The starting design is an antibody Fv set against ClpS, the adaptor of the ATP-dependent Clp protease, from Saprospiraceae.

Target sequence: MSTFSFSSYESEEVLLDETTTIDQQELIVYNDDHNTFEWVINCFVDVLRHTQEQAEQLSYMIHFTGKASVKIGSYIMLKPFKEALTDKGLSVVIS

Starting Fv: VH: EVQLVQSGAEVKKPGASVKVSCKASGYTSTNDDSHWVRQAPGQGLEWMGRINIGTGDTNYAQKFQGRVTMTRDTSISTAYMELSRLRSDDTAVYYCARRLLKYWGQGTLVTVSS VL: QSVLTQPPSVSEAPRQRVTISCSGSSSLNGHFVLHWYQQLPGKAPKLLIYYHNKLVAGVSDRFSGSKSGTSASLAISGLQSEDEADYYCAAILLYPRYIVFGGGTKLTVL

The two are predicted to dock like this:
């Protein structure tokens, strides 16, 4: 990310690094036949710390379009969220 | 591709009942409602009620309570709406709709004799 | 009285912009979601806008929606003769599941 990588000097730039770019994956939740709107909303509030309104909108989008990206980040950051949501019965992938 | 295909047009006499069917294809979810909406000639859309495909739970608009029955047969992906004690002002096109009214059937004209 | 009020008709010239209002009464309590539908003569309604302002895939971006409290509007820019239709707002109540339609607005493109 160009806005990130230079404050220290040089490294340039660490630019190198491509870690932030490589790490931009999506936590995607798919619609399923088992979970109510209320359950999915509560999962997003509890696990992802979404506001009630954000969770409602995402839950509606999942039902209406079939899926939604609910969080973006590195695989390492997303993995515990994926596992927690999966344990609560949601269909979740990191992509 | 999701399709909702409804049964054909019907002509009924006052006092009779009509049962309209709505078969879904390309759509396997049971955690969903089949909604029924009617439209009298030259008039607006009027929600009649819904049935949950998986549980069979129903919720009817007050206007139709006592005259409408919604059922489903999950083995053939079909929902039904039955309206009894028909009168001339029940003449309308009856639609089914699914996924919070995202998908609509083609409509079924029910004419109650004049 | 109607829970959702729309003007019975609106008209505007080709290539112009029109706005169709949808006003909910205060009795419209609880959490609800607003949709907009287009209905061409002799056809089933077609969903244009879901969840207040989200455009359905494949629908022209000349259509846009907004909602503030119980008031909502549908805007259509670059009007074309094919836009002549009836337009309905619908409130979807999630708990319990219940649907209310507006009375509909006939759009004429002059």
């Amino acid at each position: 990310m160009s806005t990130f990588s230079f404050s220290s000097y040089e490294s340039e730039e660490v630019l190198l690094d491509e870690t932030t770019t490589i790490d931009q994956q999506e936590l995607i939740v798919y619609n399923d036949d088992h979970n109510t709107f209320e359950w999915v909303i509560n999962c997003f509030v509890d696990v992802l710390r979404h506001t009630q309104e954000q969770a409602e909108q995402l839950s509606y989008m999942i039902h209406f379009t079939g899926k939604a990206s609910v969080k973006i980040g590195s695989y390492i950051m997303l993995k515990p969220f994926k596992e927690a949501l999966t344990d609560k019965g949601l269909s979740v992938v990191i992509s | 591709e999701v399709q909702l295909v409804q049964s054909g047009a019907e002509v009924k006499k006052p006092g009779a009942s009509v049962k309209v069917s709505c078969k879904a294809s390309g759509y396997t979810s049971t955690n969903d409602d089949s909604h029924w909406v009617r439209q009298a000639p030259g008039q607006g859309l009027e929600w009649m009620g819904r049935i949950n495909i998986g549980t069979g739970d129903t919720n009817y608009a007050q206007k139709f309570q006592g005259r409408v029955t919604m059922t489903r047969d999950t083995s053939i992906s079909t929902a039904y709406m039955e309206l009894s004690r028909l009168r001339s002002d029940d003449t309308a096109v009856y639609y089914c709709a699914r996924r919070l009214l995202k998908y609509w059937g083609q409509g079924t004209l029910v004419t109650v004799s004049s | 009285q109607s829970v959702l009020t729309q003007p019975p008709s609106v008209s505007e010239a080709p290539r112009q912009r029109v706005t169709i209002s949808c006003s909910g009464s205060s009795s419209l309590n609880g959490h609800f979601v607003l949709h907009w539908y287009q209905q061409l003569p002799g056809k089933a309604p077609k969903l244009l806008i879901y969840y207040h302002n989200k455009l359905v895939a494949g629908v022209s971006d000349r259509f846009s929606g907004s909602k503030s409290g119980t008031s909502a509007s549908l805007a259509i820019s670059g009007l074309q003769s094919e836009d002549e239709a009836d337009y309905y707002c619908a409130a979807i109540l999630l708990y319990p599941r219940y649907i209310v339609f507006g009375g509909g607005t006939k759009l004429t493109v002059l």

The Fv sits mainly over the target's helix from Glu56 to Thr65. VL side chains surround Tyr60, CDR-H3 covers His63 and Phe64, CDR-H1 reaches the loop around Asp33, and CDR-L3 meets a second helix at Glu38. Binder residues are marked VH or VL and numbered sequentially along each chain; unmarked residues are the target's. Every structure and effect on binding here comes from computation, not experiment. Each step edits the best design so far, the template, and is compared with it.

## Step 1: VH T28P and L100Y

With VH T28P and L100Y together, predicted binding gets worse. In the template, VH Thr28 only grazes Asp33, while VH Leu100 nestles among Phe37, Tyr60, His63 and Phe64. The variant cannot be placed reliably, so its contacts are unknown. Tyrosine may crowd that aromatic hollow, or proline may distort CDR-H1. Neither edit is kept.

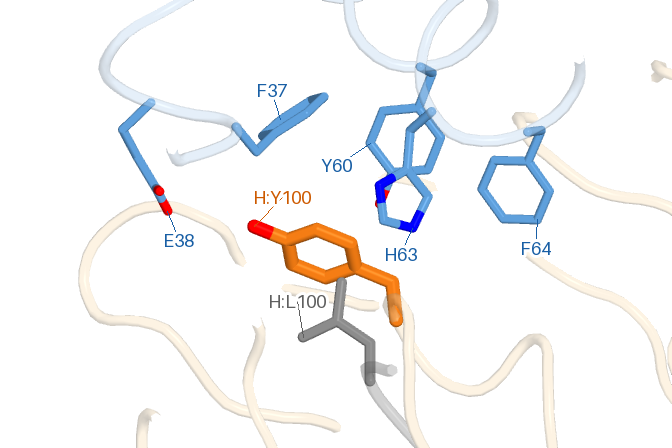
VH L100Y beside Phe37, Tyr60, His63 and Phe64, with the old side chain gray, the new one orange and the target's residues blue. Dashes in these pictures mark polar contacts in a single prediction; the text counts only contacts that most of the models share.

## Step 2: VL Y95F

Introduced into CDR-L3, VL Y95F improves the predicted affinity. The tyrosine lies against Glu38, and the phenylalanine keeps that contact while adding Phe37 and Ile41. Removing the hydroxyl probably lets the ring settle onto the nonpolar part of this helix without burying a polar group. The edit enters the template.

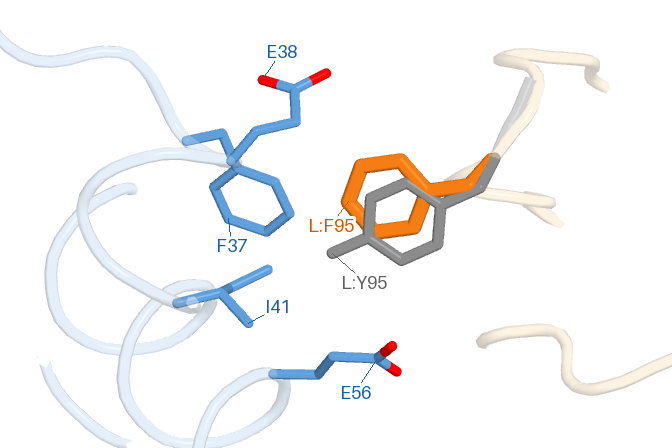
VL Y95F with Phe37, Glu38 and Ile41, the old binder laid onto the new pose.

## Step 3: VL Y51D

The computed effect of VL Y51D is unfavorable for binding. VL Tyr51, in CDR-L2, rests against Gln57 and Tyr60. Aspartate keeps Tyr60 and makes hydrogen bonds to it and to the backbone of Tyr9, but the pose shifts, separating VL Phe95 from Ile41 and breaking the bond from VH Lys102 to Phe64. The new polar contacts seem a poor exchange for a ring's broad face, and the tyrosine stays.

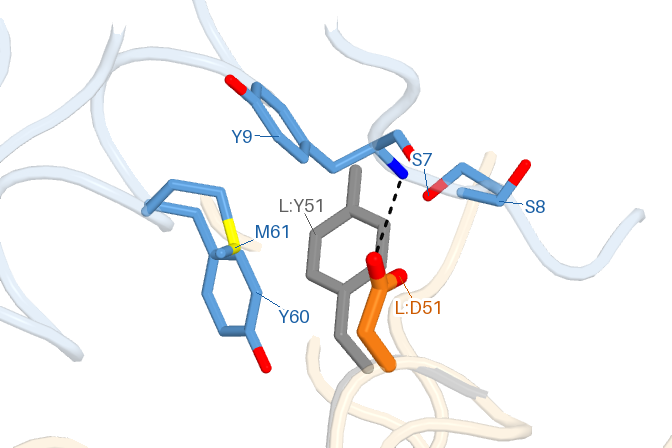
VL Y51D with Tyr9 and Tyr60, the old binder laid onto the new pose.

## Step 4: VL Y50W

When it comes to VL Y50W, modelled binding gets better. This framework tyrosine touches Tyr60 and Phe64, and the larger indole extends to Met61 and Thr65, plausibly covering more of the helix's hydrophobic face. VL Lys54 gives up Met61 and VH Arg99 loses a bond to the His63 backbone, while VH Asp32 gains a hydrogen bond to His63. The tryptophan joins VL Phe95 in the template.

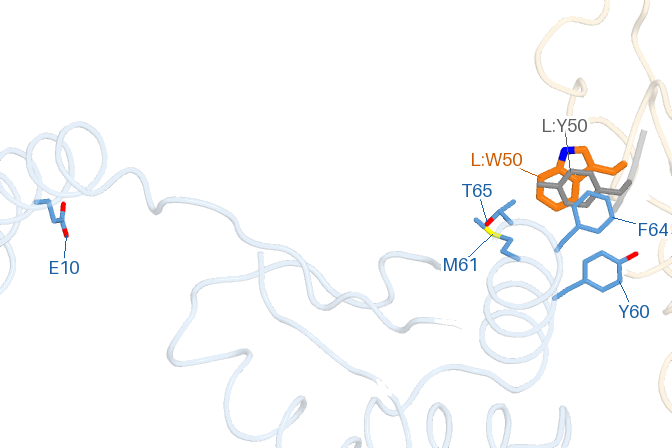
VL Y50W with Tyr60, Met61, Phe64 and Thr65.

## Step 5: VL Y51S

Placed in CDR-L2, VL Y51S severely compromises the predicted affinity. No trustworthy pose emerges, so we know only what is removed: the ring lying against Gln57 and Tyr60. Serine, like aspartate, is probably too small and polar to cover that surface. The template is unchanged.

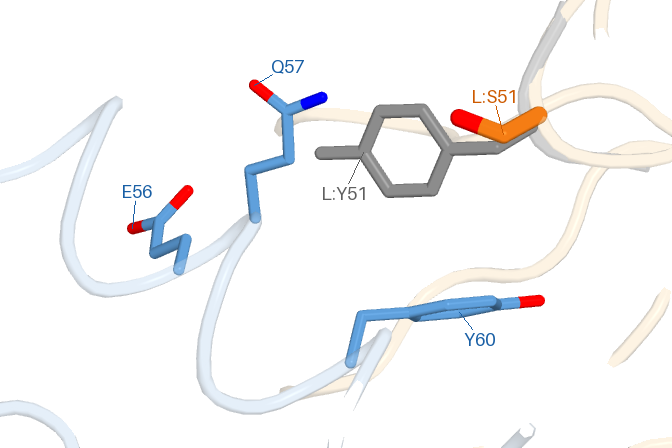
VL Y51S with Gln57 and Tyr60, the variant laid onto the earlier design's pose.

## Step 6: VH K102E

For VH K102E, the computed effect on binding is strongly unfavorable. The lysine lies along Phe64 and hydrogen-bonds to its backbone. Glutamate still touches Phe64 but bonds to His63 instead, and VH Asp32 loses its own bond to that histidine. Backbone carbonyls near a helix's C-terminal end welcome a positive donor, which likely explains the preference for lysine. The edit is dropped.

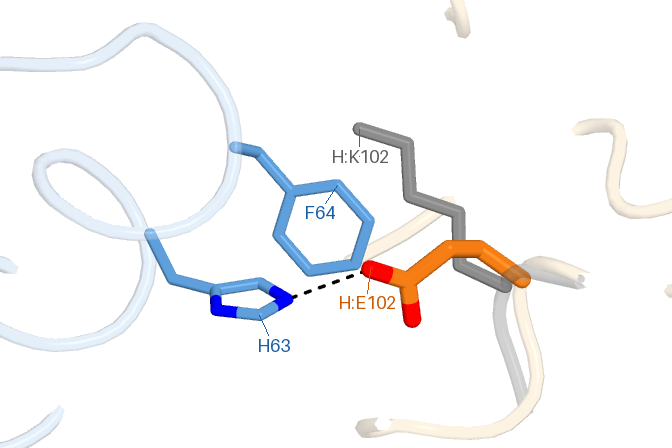
VH K102E with His63 and Phe64, the old binder laid onto the new pose.

## Step 7: VL V33S

With VL V33S, predicted binding gets much worse. The CDR-L1 valine leans on Tyr60. Serine keeps the contact and even adds a hydrogen bond, but CDR-H1 loses its bonds from VH Ser29 to Asp33 and from VH Asp32 to His63. A nonpolar fit beside Tyr60 may matter more than an extra bond, and the valine remains.

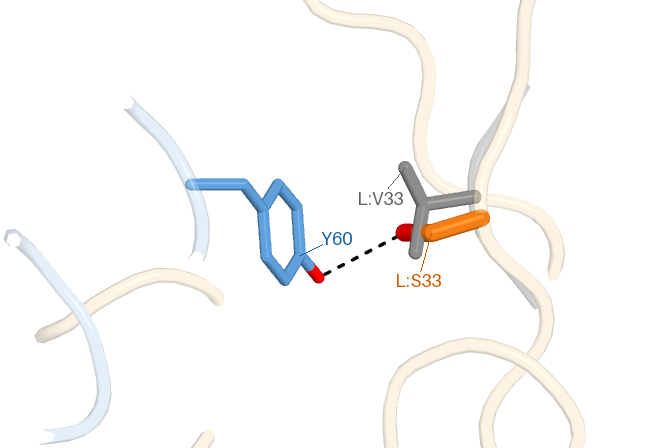
VL V33S beside Tyr60.

## Step 8: VH S29R and R99N

Introduced together, VH S29R and R99N greatly improve the predicted affinity. VH Ser29 bonds to Asp33, whereas the longer arginine reaches the backbone of His63. VH Arg99 simply lies against His63 and Phe64, whereas asparagine hydrogen-bonds to His63 and the Phe64 backbone. VH Asn31 also gains a backbone bond to Asp33.

The pair appears to satisfy the polar groups at the end of the helix, though this step cannot divide the credit. Both edits enter the template.

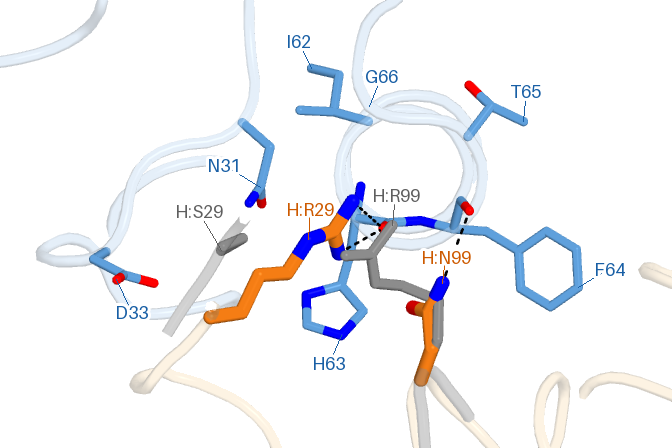
VH S29R and R99N with Asp33, His63 and Phe64.

## Step 9: VL V33Y

VL V33Y has an unfavorable effect on computed binding. Tyrosine touches Tyr60 just as valine does, while VL His35 regains a contact with Phe64 and VL Tyr51 adds a hydrogen bond to Gln57. These contacts do not explain the decline; perhaps the large ring fits less comfortably. The template keeps its valine.

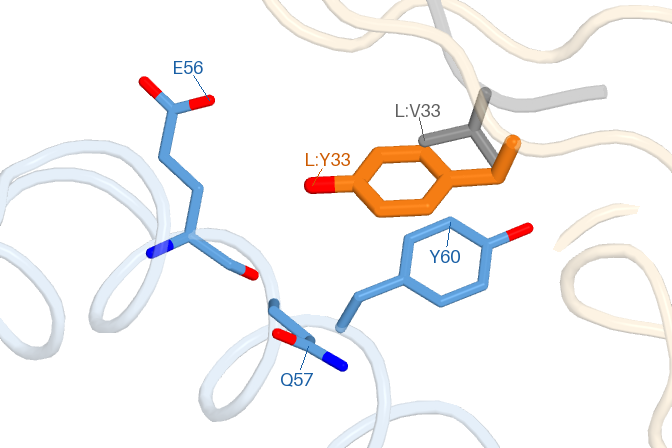
VL V33Y with Glu56, Gln57 and Tyr60.

## Step 10: VL L94F

As for VL L94F, modelled binding gets far worse. In the template this CDR-L3 leucine meets Phe37 and Tyr60, and phenylalanine keeps both while adding Ile41. No lost contact accounts for the result, although a rigid ring might sit awkwardly between two aromatics that a leucine can accommodate. The edit is not kept.

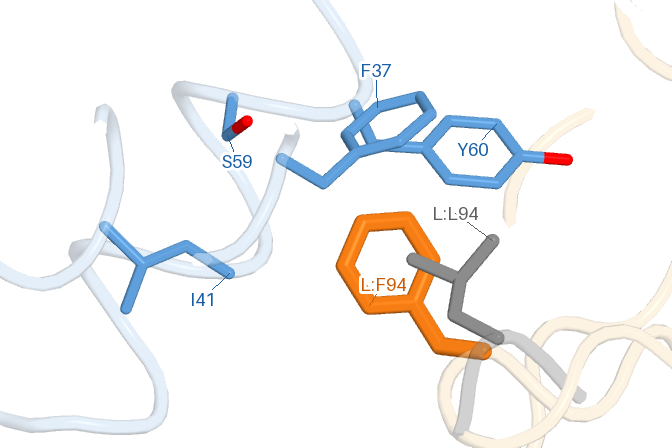
VL L94F with Phe37, Ile41 and Tyr60.

## Step 11: VL V33T and R97S

Combined, VL V33T and R97S leave the predicted affinity badly compromised. Threonine preserves valine's shape and its contact with Tyr60, but swaps a methyl for a hydroxyl. VL Arg97 lies against Phe37, while the short serine makes no lasting contact with the target. Either the added polarity or the uncovered ring could be responsible, and both edits are discarded.

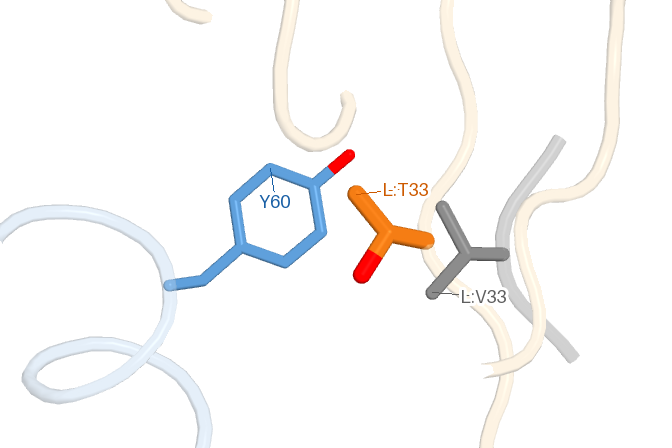
VL V33T beside Tyr60.

## Step 12: VH K102I

The computed effect of VH K102I is very unfavorable for binding. Isoleucine keeps the contact with Phe64 but cannot supply the lysine's hydrogen bond to its backbone. VH Thr30 also loses its bonds to Asp33, and a new salt bridge from VL Arg97 to Glu38 does not compensate. Glutamate and isoleucine both lack a side-chain donor, suggesting that this is what the position needs. The lysine stays.

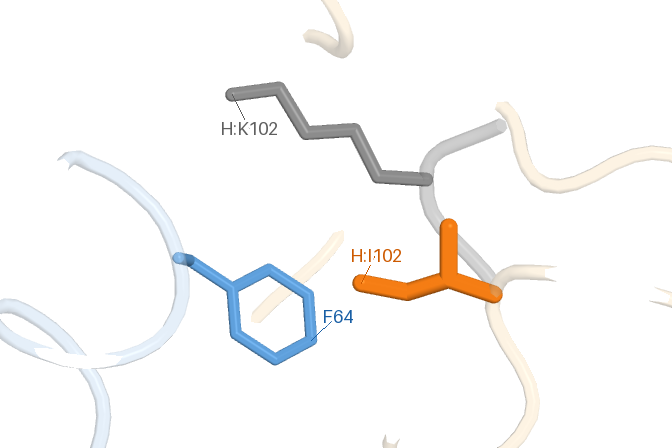
VH K102I beside Phe64.

## Step 13: VH N99Q and VL H35M

With VH N99Q and VL H35M, predicted binding gets considerably worse. Glutamine, a methylene longer than asparagine, still bonds to the Phe64 backbone but now engages His63 through its backbone too. Methionine touches Tyr60 without the hydrogen bond that VL His35 makes, and CDR-H1 loosens its hold on Asp33. Precise polar geometry may matter at either site, but the edits cannot be separated. Neither is carried forward.

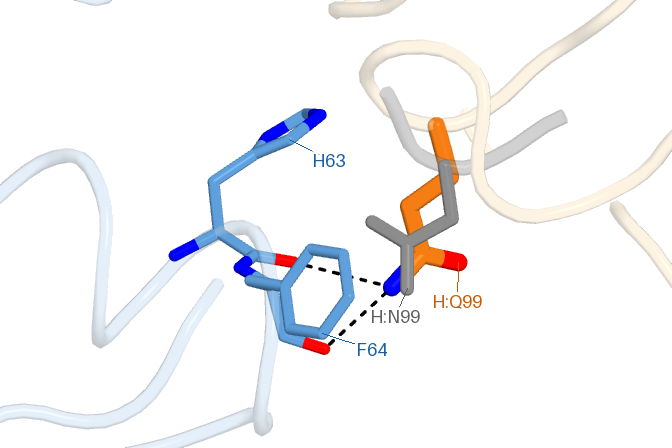
VH N99Q with His63 and Phe64.

## Step 14: VH N31Y and D32T

Introduced into CDR-H1, VH N31Y and D32T sharply reduce the predicted affinity. VH Asn31 hydrogen-bonds to Asp33 and the Asn35 backbone, whereas tyrosine merely brushes the target's loop and His63. VH Asp32 bonds to His63, whereas threonine finds no stable partner. This polar edge seems to suit short side chains with well-placed hydrogen-bonding groups, though either edit could dominate the loss. The template stands.

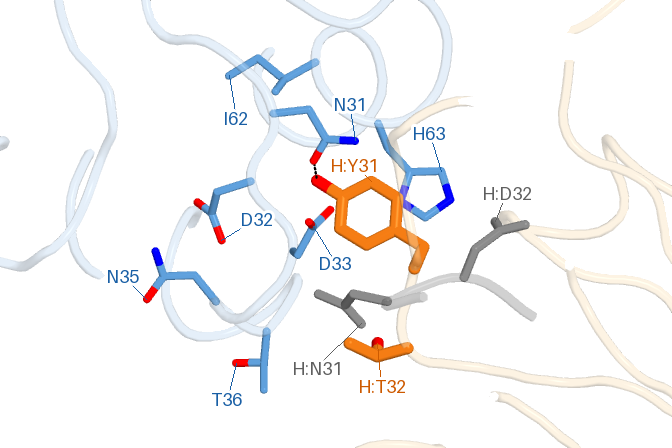
VH N31Y and D32T with the target's Asn31, Asp32, Asp33, Asn35 and His63.

## Step 15: VL V33I and Y51D

For VL V33I with Y51D, the modelled effect on binding is strongly unfavorable. Isoleucine maintains valine's contact with Tyr60. Aspartate hydrogen-bonds to Gln57 but abandons Tyr60, and VH Leu100 loses Phe64. Since VL Y51D alone lowers predicted binding in an earlier template, it is a reasonable suspect, but the isoleucine's share is unknown. Both are set aside.

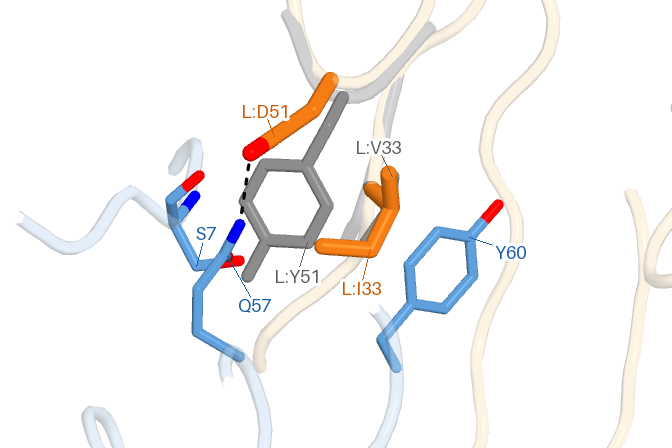
VL V33I and Y51D with Gln57 and Tyr60, the old binder laid onto the new pose.

## Step 16: VH T28I and N99K

When it comes to VH T28I and N99K, predicted binding gets worse. Isoleucine forfeits only the threonine's faint contact with Asp33. Lysine lies against Phe64 without either of the asparagine's hydrogen bonds, and VH Arg29 and VH Asp32 lose their bonds to His63. The unravelling of that network is a likely cause, although neither edit is tested alone. The template is retained.

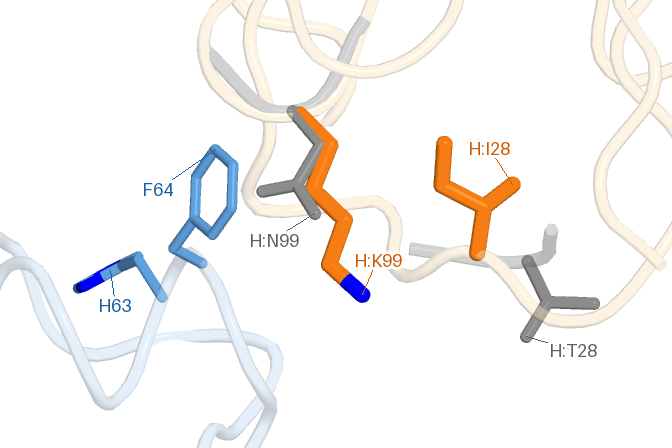
VH N99K and T28I, shown with His63 and Phe64.

## Step 17: VH L100F and VL F95Y

Made together, VH L100F and VL F95Y give a much poorer predicted affinity. The phenylalanine in VH keeps Phe37, Tyr60 and His63 but misses Phe64, which the leucine reaches. The restored tyrosine in VL retreats to Glu38, losing Phe37 and Ile41 in a mirror image of step 2. The bonds from CDR-H1 to the target's loop also rearrange. Both edits shed hydrophobic contact, so both may contribute, and neither is kept.

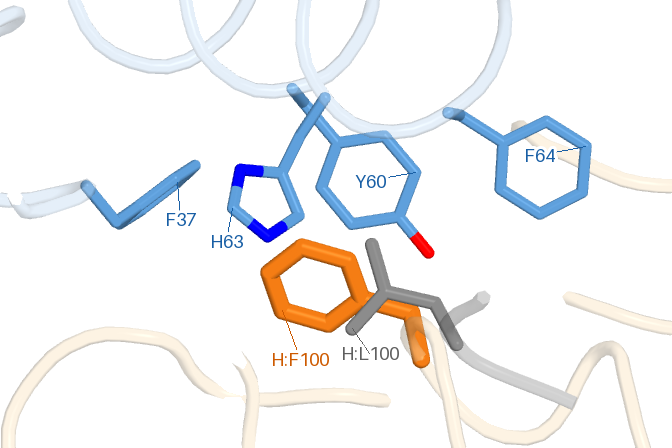
VH L100F with Phe37, Tyr60, His63 and Phe64.

## Step 18: VH R29S

The computed effect of VH R29S is unfavorable for binding. Serine returns to Asp33, giving up the arginine's bond to the His63 backbone. VH Thr30 also loses a bond to Asp33, and VH Asn99 its bond to His63. This reversal isolates part of step 8: with VH Asn99 present, arginine contributes in its own right, perhaps by steadying the neighboring hydrogen bonds. The arginine stays.

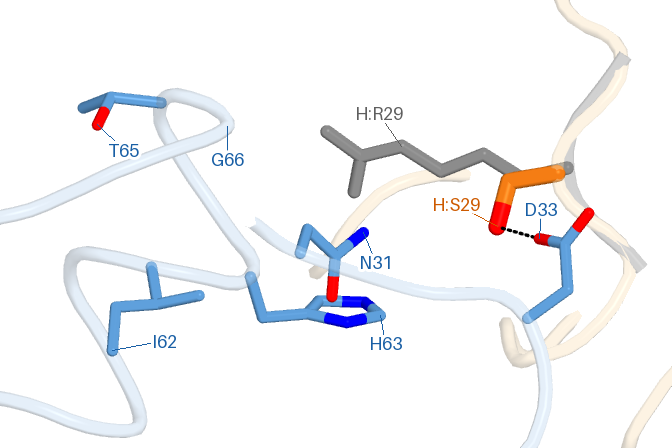
VH R29S with Asp33 and His63.

## The resulting design and what ClpS wants

The best design is the template from step 8, carrying VH S29R and R99N with VL Y50W and Y95F. Its interface is modelled with confidence, and it is predicted to bind far better than the start.

Final Fv: VH: EVQLVQSGAEVKKPGASVKVSCKASGYTRTNDDSHWVRQAPGQGLEWMGRINIGTGDTNYAQKFQGRVTMTRDTSISTAYMELSRLRSDDTAVYYCARNLLKYWGQGTLVTVSS VL: QSVLTQPPSVSEAPRQRVTISCSGSSSLNGHFVLHWYQQLPGKAPKLLIWYHNKLVAGVSDRFSGSKSGTSASLAISGLQSEDEADYYCAAILLFPRYIVFGGGTKLTVL

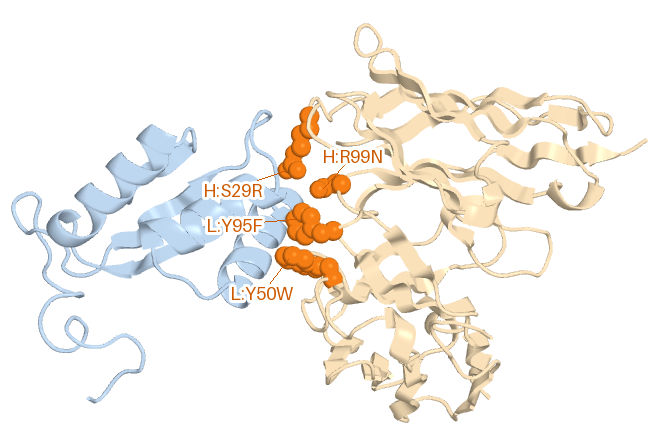
The whole final complex, with the target pale blue, the binder pale orange and the side chains that differ from the start as orange spheres.

The predictions favor broad aromatic cover on the exposed helix faces: VL Trp50 across Tyr60, Met61, Phe64 and Thr65, VL Tyr51 against Gln57 and Tyr60, and VL Phe95, without a hydroxyl, against Phe37 and Ile41. Closer in around Tyr60, they favor the aliphatic VL Val33, VL Leu94 and VH Leu100, although the last is only tested in paired edits.

At the end of the helix, they favor hydrogen bonds to His63 and Phe64, from the long, positive VH Arg29 and VH Lys102 and the short, polar VH Asn99 and VH Asp32. Designs that keep VH Thr30 and VH Asn31 bonded to the Asp33 loop also tend to fare better.

The predictions argue against small polar residues at VL 33 or VL 51, rings at VL 33 or VL 94, and losing the donor at VH 102. An added contact is no guarantee of better predicted binding here; the favored side chains fit their own site while leaving the network around His63 and Phe64 intact.